Recognition of a fungal thioesterase domain by a minibinder

The starting design is a 70-residue minibinder that lays a four-stranded sheet against a thioesterase domain-containing protein from leotiomyceta, at a site made mostly of strands. All structures and outcomes described here are computed, and nothing has been measured.

Target sequence: MLGLDIAAKRKRVISDYPYRLEYRTRWSDNDVFGHMNNPYYGVLCDSVANQYLIERCGYTMHKSPQAAIIAHTYFDYFGSVEYPGVIEVGLRVARLGKSSVLYEVGIFKKGEPQVKAVGGSMHVWVSNDQGVLGRPTPEGMPAHVRRGYEALMEPGALSGEGGKEDEGKRKAKL

Starting binder sequence: GFKLLKQFYKNGYVYEVWADEEEPGIYLVLVFEAPDENYDPNKLLLVDFYLAFSEEDAERFVDDFIRRQQ

Structure prediction before any mutation:
Amino acid sequence: MLGLDIAAKRKRVISDYPYRLEYRTRWSDNDVFGHMNNPYYGVLCDSVANQYLIERCGYTMHKSPQAAIIAHTYFDYFGSVEYPGVIEVGLRVARLGKSSVLYEVGIFKKGEPQVKAVGGSMHVWVSNDQGVLGRPTPEGMPAHVRRGYEALMEPGALSGEGGKEDEGKRKAKL
Amino acid sequence: GFKLLKQFYKNGYVYEVWADEEEPGIYLVLVFEAPDENYDPNKLLLVDFYLAFSEEDAERFVDDFIRRQQ
């Protein structure tokens, strides 16, 4: 079990997450009780992680000799989100190995300080031969992907916090 | 990274159990399709995988997969 401290998760704030995705909810996100249906939290987790890889790391799966498989996903819920509304989906990296990454997602209603769900996923990077996936390799994940994950391990790294700035900023374009 | 702990062929499949060297207690099980026991390890098709939290958990996944193939 990747057991995480529930009390610590409940105290998450949006500034804990260096990368964020704003999502306007849709009618179809709600279940019959008027709150976001649980599977869609997994869709949001996958969406923010892949958007980060594409937008900020320049990752292109069909050209990459490595791809990630999703080995584990989890969520803890502290409140609900719903349509209509706008949510912020925050992303950070909690642990980074040579081939593995454990990332954490925080889900917030825009304008409300309390986190509504904290979840995450463990991905393992394996060889990729034009869509044929294989094994973890000695070199691990691509270097540009690894640099992108490192930027998500410290709050504020993408914002220039940390004092030394500068080249801590990442270009949004590739 | 991950270290290969076990690899074997049985009835059309190759089973691999890998241990995470950086996080004790994390294991990755990989299952590949293979034509016979003289397979080329670089020409296998990955057909299943599983993250396990103990060697026993990894072995249970493998045993369950084997049992389903009869």
């Amino acid at each position: 079990m990747l057991g995480l401290d529930i009390a610590a998760k409940r105290k998450r704030v949006i500034s804990d997450y260096p990368y964020r995705l704003e999502y306007r909810t849709r009618w179809s996100d709600n279940d019959v009780f008027g709150h976001m249906n649980n599977p869609y939290y997994g869709v949001l987790c996958d969406s923010v992680a892949n958007q980060y890889l594409i937008e900020r790391c320049g990752y292109t799966m069909h050209k990459s000799p490595q791809a990630a498989i999703i080995a584990h996903t989890y969520f803890d819920y502290f409140g609900s989100v719903e349509y209509p509304g706008v949510i912020e989906v925050g992303l950070r990296v909690a642990r980074l190995g040579k081939s593995s990454v454990l990332y954490e997602v925080g889900i917030f209603k825009k304008g409300e300080p309390q986190v509504k769900a904290v979840g995450g996923s463990m991905h393992v990077w394996v060889s990729n031969d034009q869509g044929v996936l294989g094994r973890p390799t000695p070199e691990g994940m691509p270097a540009h992907v690894r640099r992108g994950y490192e930027a998500l391990m410290e709050p504020g790294a993408l914002s220039g916090e940390g004092g030394k700035e500068d080249e801590g900023k990442r270009k949004a374009k590739l | 990274g991950f270290k290969l702990l076990k690899q074997f062929y049985k009835n059309g499949y190759v089973y691999e159990v890998w241990a995470d060297e950086e996080e004790p207690g994390i294991y990755l099980v990989l299952v590949f399709e293979a034509p016979d026991e003289n397979y080329d390890p670089n020409k296998l098709l990955l057909v299943d995988f599983y993250l396990a939290f103990s060697e026993e958990d990894a072995e249970r996944f493998v045993d369950d997969f084997i049992r389903r193939q009869q």

Binder residues E16, W18, L30 and F32 gather around target R135, which forms a salt bridge with E16 and a hydrogen bond with the backbone of binder P41. On the binder's first strand, F2 rests against target S99, V124 and P136. In a binder loop, E22 hydrogen-bonds to the backbone of target K98, and E23 pairs with target R95. On the fourth strand, F49 meets target I69, while L51 lies against target A71, H72 and M122.

Each candidate carries one or two binder mutations and is compared with its parent, the best design up to that point.

The first candidate carries F2M and is a poorer predicted binder. The ring that lay against target S99, V124 and P136 gives way to a flexible chain, and the binder can no longer be placed reliably. Methionine is also hydrophobic, so the site may need the shape of a ring as well as its nonpolar surface.

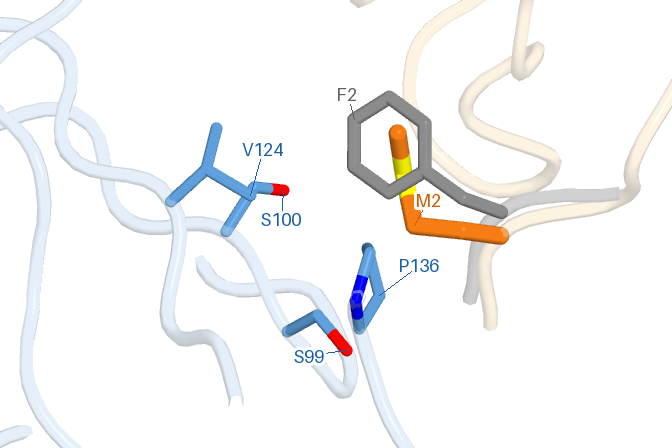
F2M is shown beside target S99, S100, V124 and P136, with the old side chain gray, the new one orange and target residues blue. Here and below, any dashes link polar atoms that lie close in one sampled model; the text follows the consensus of the predictions, so the two can differ.

Combining F2M with P41E is disfavored by the calculation. In the parent, binder P41 bonds to target R135 through its backbone, but the new complex is too uncertain to show what glutamate does there. An added negative charge near the arginine evidently does not rescue F2M.

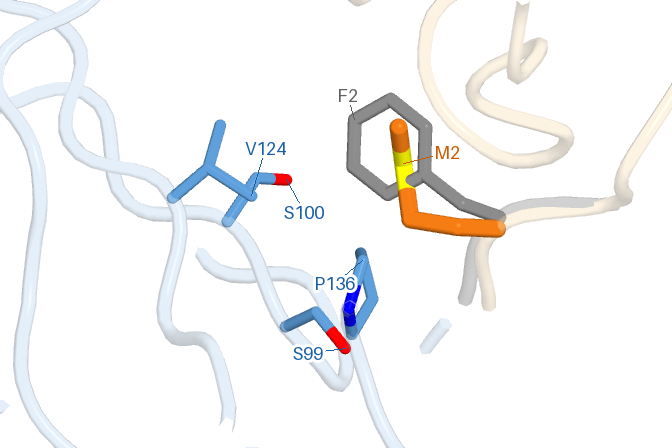
F2M, one mutation of this pair, is shown with target S99, S100, V124 and P136.

With F32D, the modelled interface deteriorates sharply. Binder F32, on the third strand, covers target G134 and R135, and without it no dependable binding arrangement emerges. An aromatic face can lie flat on a glycine backbone or an arginine side chain, and a small carboxylate probably cannot replace that surface, despite its complementary charge.

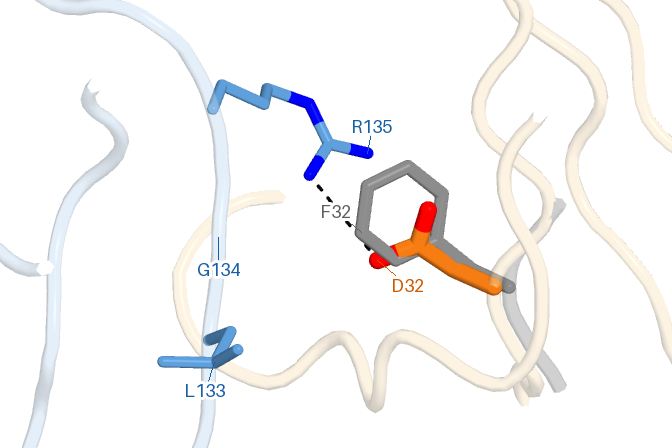
F32D is shown with target L133, G134 and R135.

The next candidate pairs E22D with F49N, and the modelled interface improves. In the loop, the shorter D22 keeps the hydrogen bond to the backbone of target K98 but leaves G97, and binder E23 loses its packing against target R95. On the fourth strand, N49 meets target I69 as the phenylalanine did. These contacts do not explain the gain or assign it to either mutation. Both pass into the new parent.

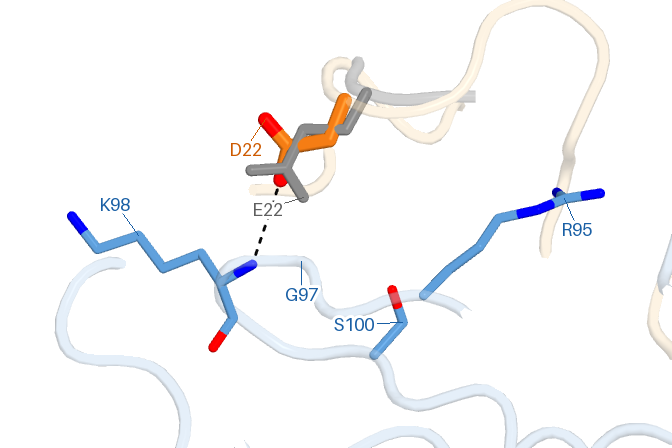
E22D is shown with target R95, G97, K98 and S100.

F2Y together with D22E leaves predicted binding about the same. Binder Y2 retains the contacts with target S99, V124 and P136, consistent with a site that accepts either ring. Glutamate again reaches target G97, and binder E23 settles back against target R95. That this reversal costs so little hints that F49N supplied the earlier gain, although F2Y could be masking a loss. The parent is retained.

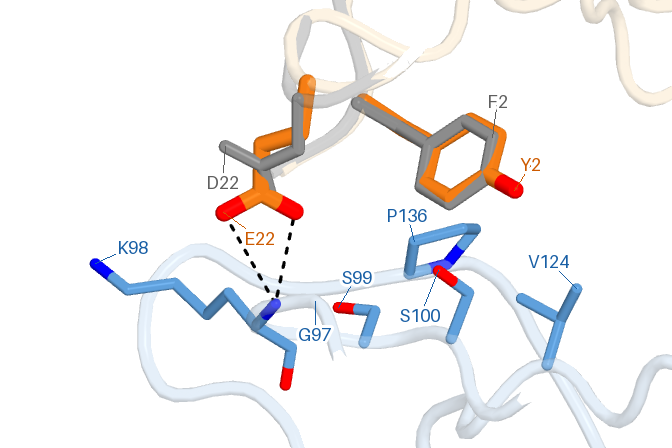
F2Y and D22E are shown with target G97, K98, S99, S100, V124 and P136.

A candidate bearing W18M and F32H is a much poorer predicted binder. In the parent, W18 on the second strand lies against target R135 and P136, and F32 covers target G134 and R135. After the mutations, the binder's position is unresolved. Losing broad hydrophobic rings around the arginine is a plausible cause, though the share of each mutation is unknown.

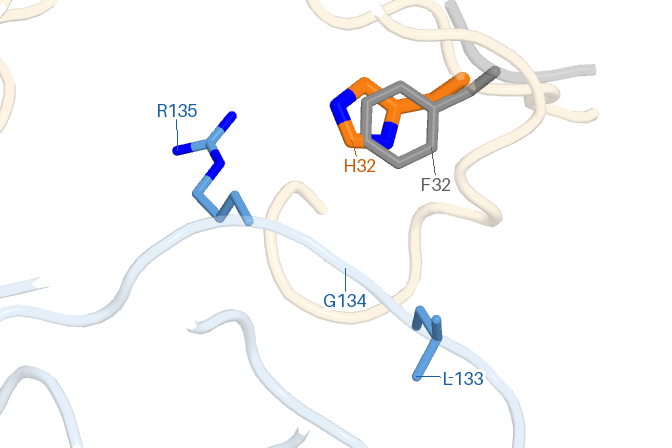
F32H is shown with target L133, G134 and R135.

E16D and I26T together are favored by the calculation. On the second strand, D16 preserves the salt bridge to target R135 while giving up the packing of the longer glutamate. On the third, I26 only grazed target M122, and T26 has no persistent partner. Elsewhere, binder D22 gains contact with target G97, and binder L28 leaves target P136. A shorter acid may form its salt bridge at less cost in flexibility, but neither mutation is tested alone. This candidate becomes the parent.

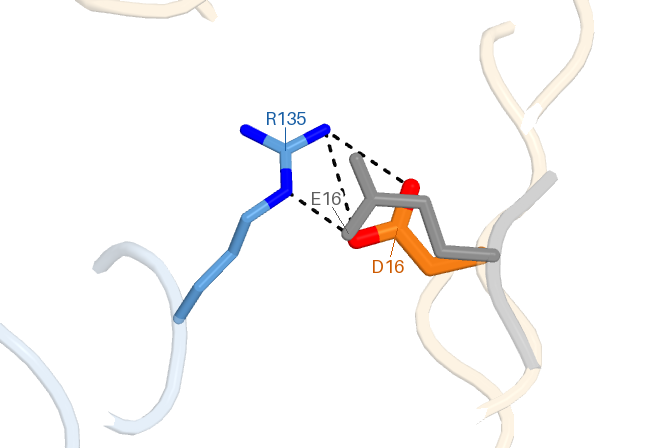
E16D is shown with target R135.

The single mutation E23M is expected to help greatly. The loop glutamate engaged only target R95, through packing and a salt bridge. Methionine gives up the charge pairing, stays against R95 and extends to target L96, S100, V101 and M122, while binder D20 gains a hydrogen bond to target S100. A flexible nonpolar chain appears to fill a patch where a carboxylate would be costly to strip of water. M23 is carried forward.

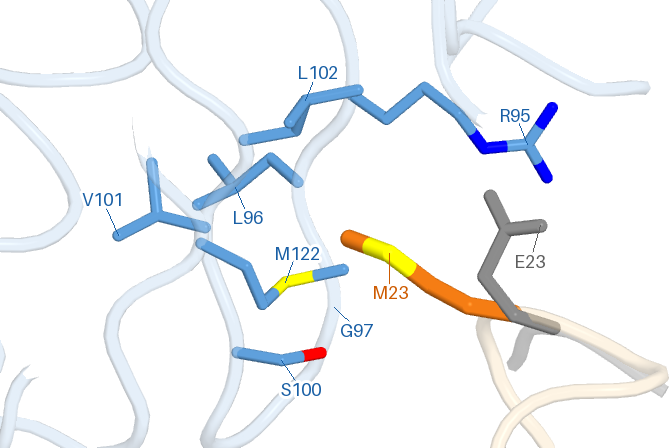
E23M is shown with target R95, L96, G97, S100, V101, L102 and M122.

When F2R and D16L are introduced, the modelled interface deteriorates severely. The parent's F2 sits against target S99, S100, V124 and P136, and its D16 pairs with target R135, whereas the candidate has no trustworthy placement. One mutation puts a charge on a partly nonpolar patch and the other removes a salt bridge, so either could be responsible.

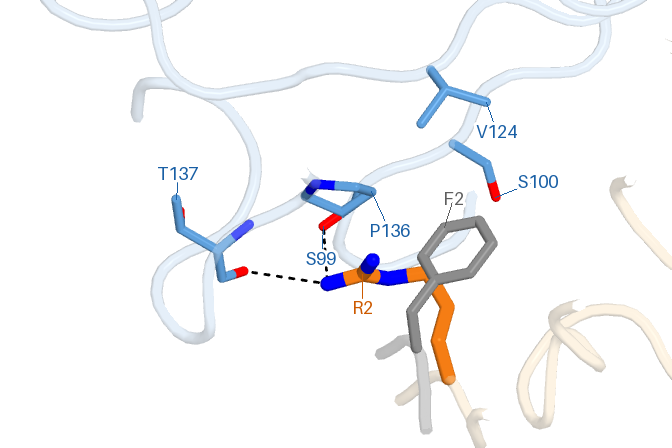
F2R is shown with target S99, S100, V124, P136 and T137.

F2Y with M23E is strongly disfavored. Binder Y2 keeps target S99, V124 and P136, though not S100, while E23 trades the methionine's broad contact for a salt bridge to target R95. Hydrogen bonds from binder D20 to target S100 and from binder N49 to the backbone of target I70 also disappear. Since tyrosine seemed tolerated earlier and M23E undoes a large gain, the loop mutation is the likely cause.

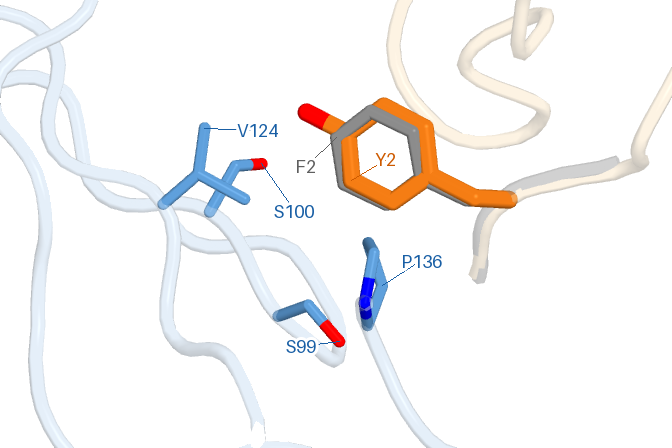
F2Y is shown with target S99, S100, V124 and P136.

F32D, now made on the current parent, gives a poorer predicted binder. This time the complex is defined well enough to show a salt bridge between D32 and target R135. The ring's cover over target G134 and R135 is lost, however, as is the packing of binder D16 against that arginine. As at binder position 23, a fitted surface seems to be worth more than an ion pair.

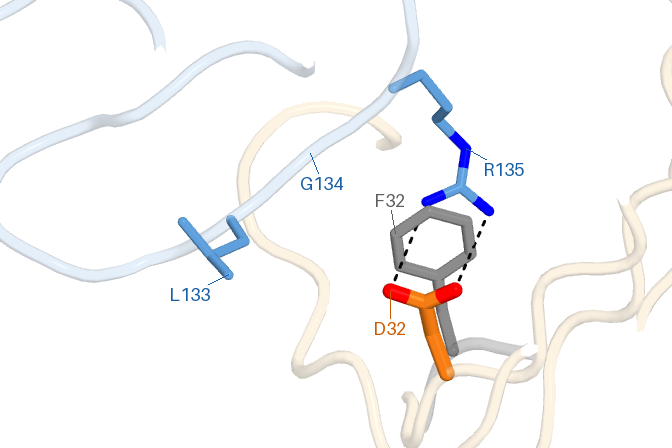
F32D is shown in this parent with target L133, G134 and R135.

The pair D20Q and L44V is expected to hurt. On the second strand, Q20 still hydrogen-bonds to target S100. In a loop, V44 keeps glancing contact with target V132 and R135 but no longer reaches L133. Binder M23 also loses target V101, which suggests that the longer glutamine disturbs the methionine's seating, although a contribution from L44V cannot be excluded.

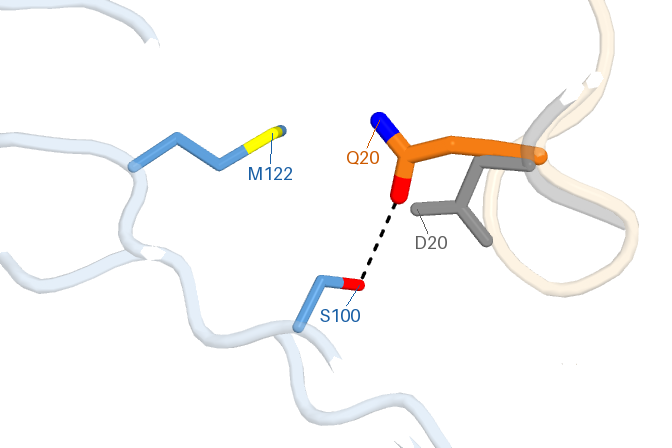
D20Q is shown with target S100 and M122.

D22N combined with N49S yields a far poorer predicted binder. Like the aspartate, N22 touches target G97 and keeps the backbone-mediated hydrogen bonds with target R95 and K98. Binder N49 lay against target I69 and bonded to the backbone of I70, but the shorter serine only brushes them. Renewed contact between binder L28 and target P136 does not compensate. The visible loss is at position 49, yet removing the charge at 22, near a target arginine and lysine, may also matter.

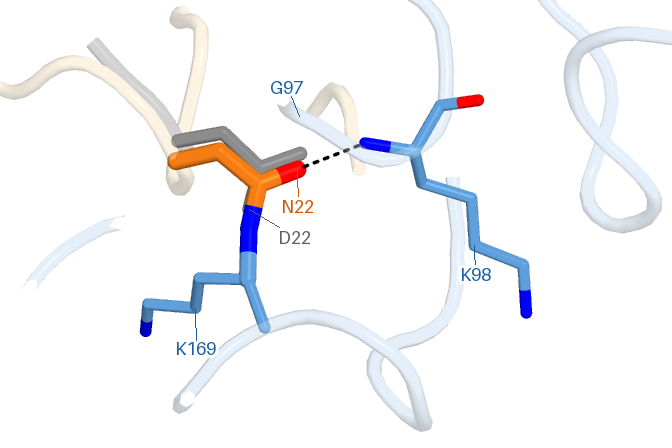
D22N is shown with target G97, K98 and K169.

The calculation disfavors D22S on its own. Serine finds a hydrogen bond to target S100 but abandons the aspartate's contacts with target R95, G97 and K98. Aspartate, glutamate and asparagine all bond to the K98 backbone, so serine may simply be too short to hold the two loops together in the same way.

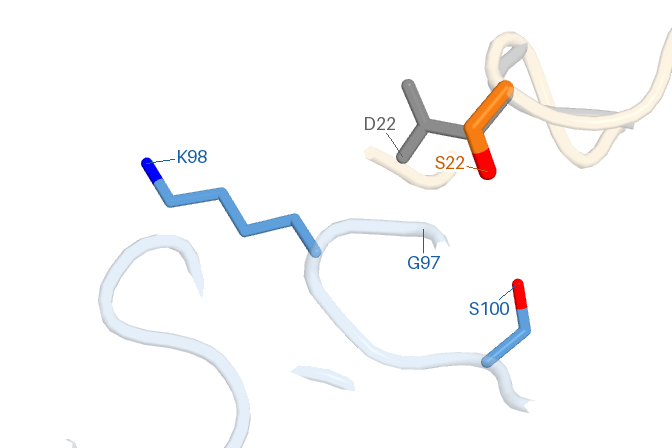
D22S is shown with target G97, K98 and S100.

With D20V and L44V, the modelled interface deteriorates markedly. The side chain of V20 cannot hydrogen-bond to target S100 and only skims M122, and binder M23 withdraws from target L96, S100 and V101. V44 keeps the leucine's faint contacts, while binder L46 gains target L133. Both candidates containing L44V are disfavored, but the one lacking a polar group at position 20 fares worse, suggesting that this hydrogen bond helps seat the methionine.

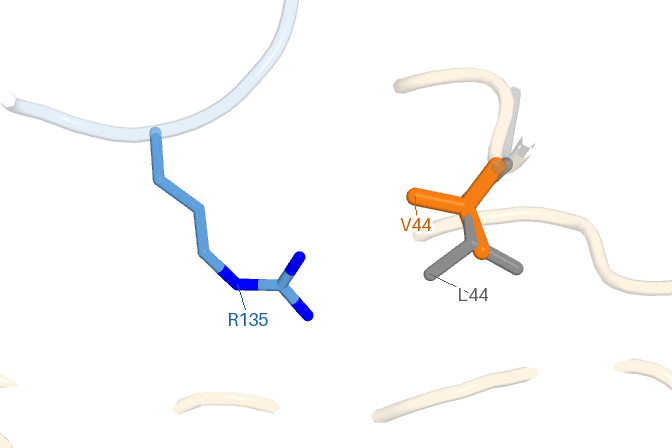
L44V is shown with target R135.

M23H is expected to hurt considerably. Histidine still meets target R95 and M122 and forms a hydrogen bond with S100, but it loses L96 and V101. A rigid polar ring presumably follows this surface less closely than methionine does, and the new bond does not make up the difference.

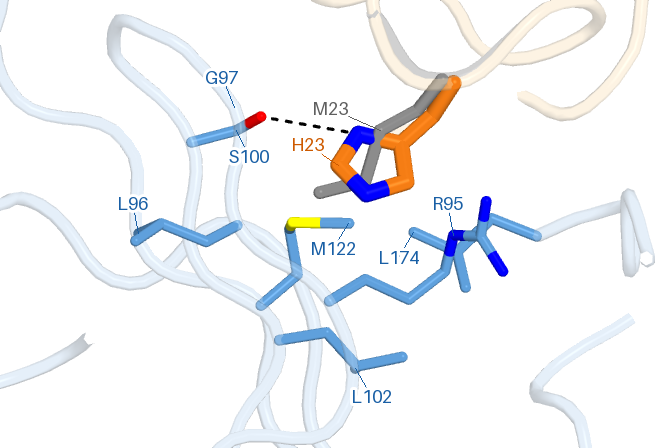
M23H is shown with target R95, L96, G97, S100, L102 and M122.

A candidate with D16S and Y50W is heavily disfavored by the calculation. Binder S16 has no lasting contact with the target, so the salt bridge to target R135 is gone, and binder L30 also parts from that arginine. On the fourth strand, Y50 made only marginal contact with target A71, and tryptophan finds no steady partner. Binder L46 gains target L133. A loosened hold on R135 is the simplest reading, though the bulky tryptophan may add a cost of its own.

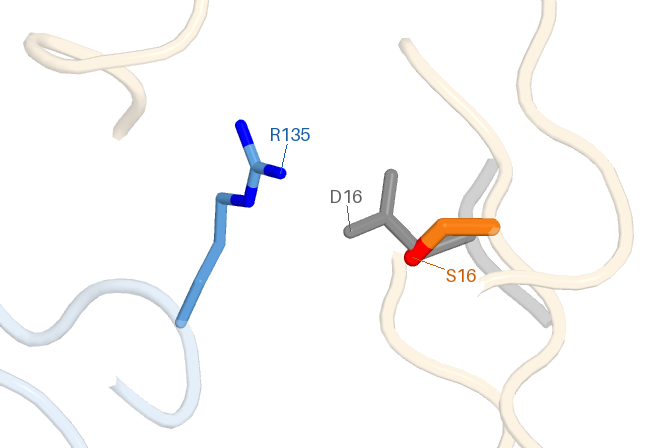
D16S is shown with target R135.

The best design overall is the parent established by E23M, which carries E16D, E22D, E23M, I26T and F49N. It is a far better predicted binder than the starting design, and its interface is modelled with confidence.

Final binder sequence: GFKLLKQFYKNGYVYDVWADEDMPGTYLVLVFEAPDENYDPNKLLLVDNYLAFSEEDAERFVDDFIRRQQ

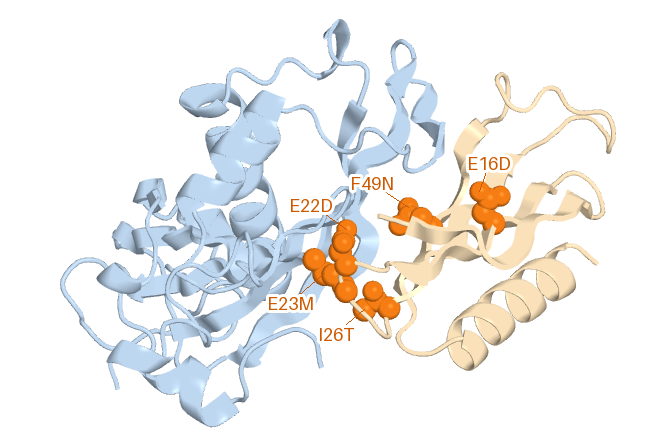
The whole final complex is shown with the target pale blue, the binder pale orange and the side chains that differ from the start as orange spheres.

The predictions favor a binder that surrounds target R135 with an acid at position 16 and the hydrophobic surfaces of W18, L30 and F32, and that sets an aromatic ring at position 2 against target S99, V124 and P136. The clearest gain comes from a flexible nonpolar methionine at binder position 23, lying across target R95, L96, S100, V101 and M122. Beside it, the favored design has aspartate at 20 to bond with target S100 and at 22 to reach the backbone of target K98. Along the fourth strand, binder N49 bonds to the backbone of target I70, flanked by nonpolar contacts from binder L46, L51 and F53, which are not varied here.

The predictions disfavor giving up the aromatic rings at binder positions 2 and 32, placing glutamate or histidine at 23, and shortening 22 to serine. Less directly, paired mutations argue against removing the acid at 16 or the hydrogen bonds at 20 and 49. Although the target presents arginines, the modelled interface is better with close nonpolar packing at binder positions 23 and 32 than with a salt bridge at either.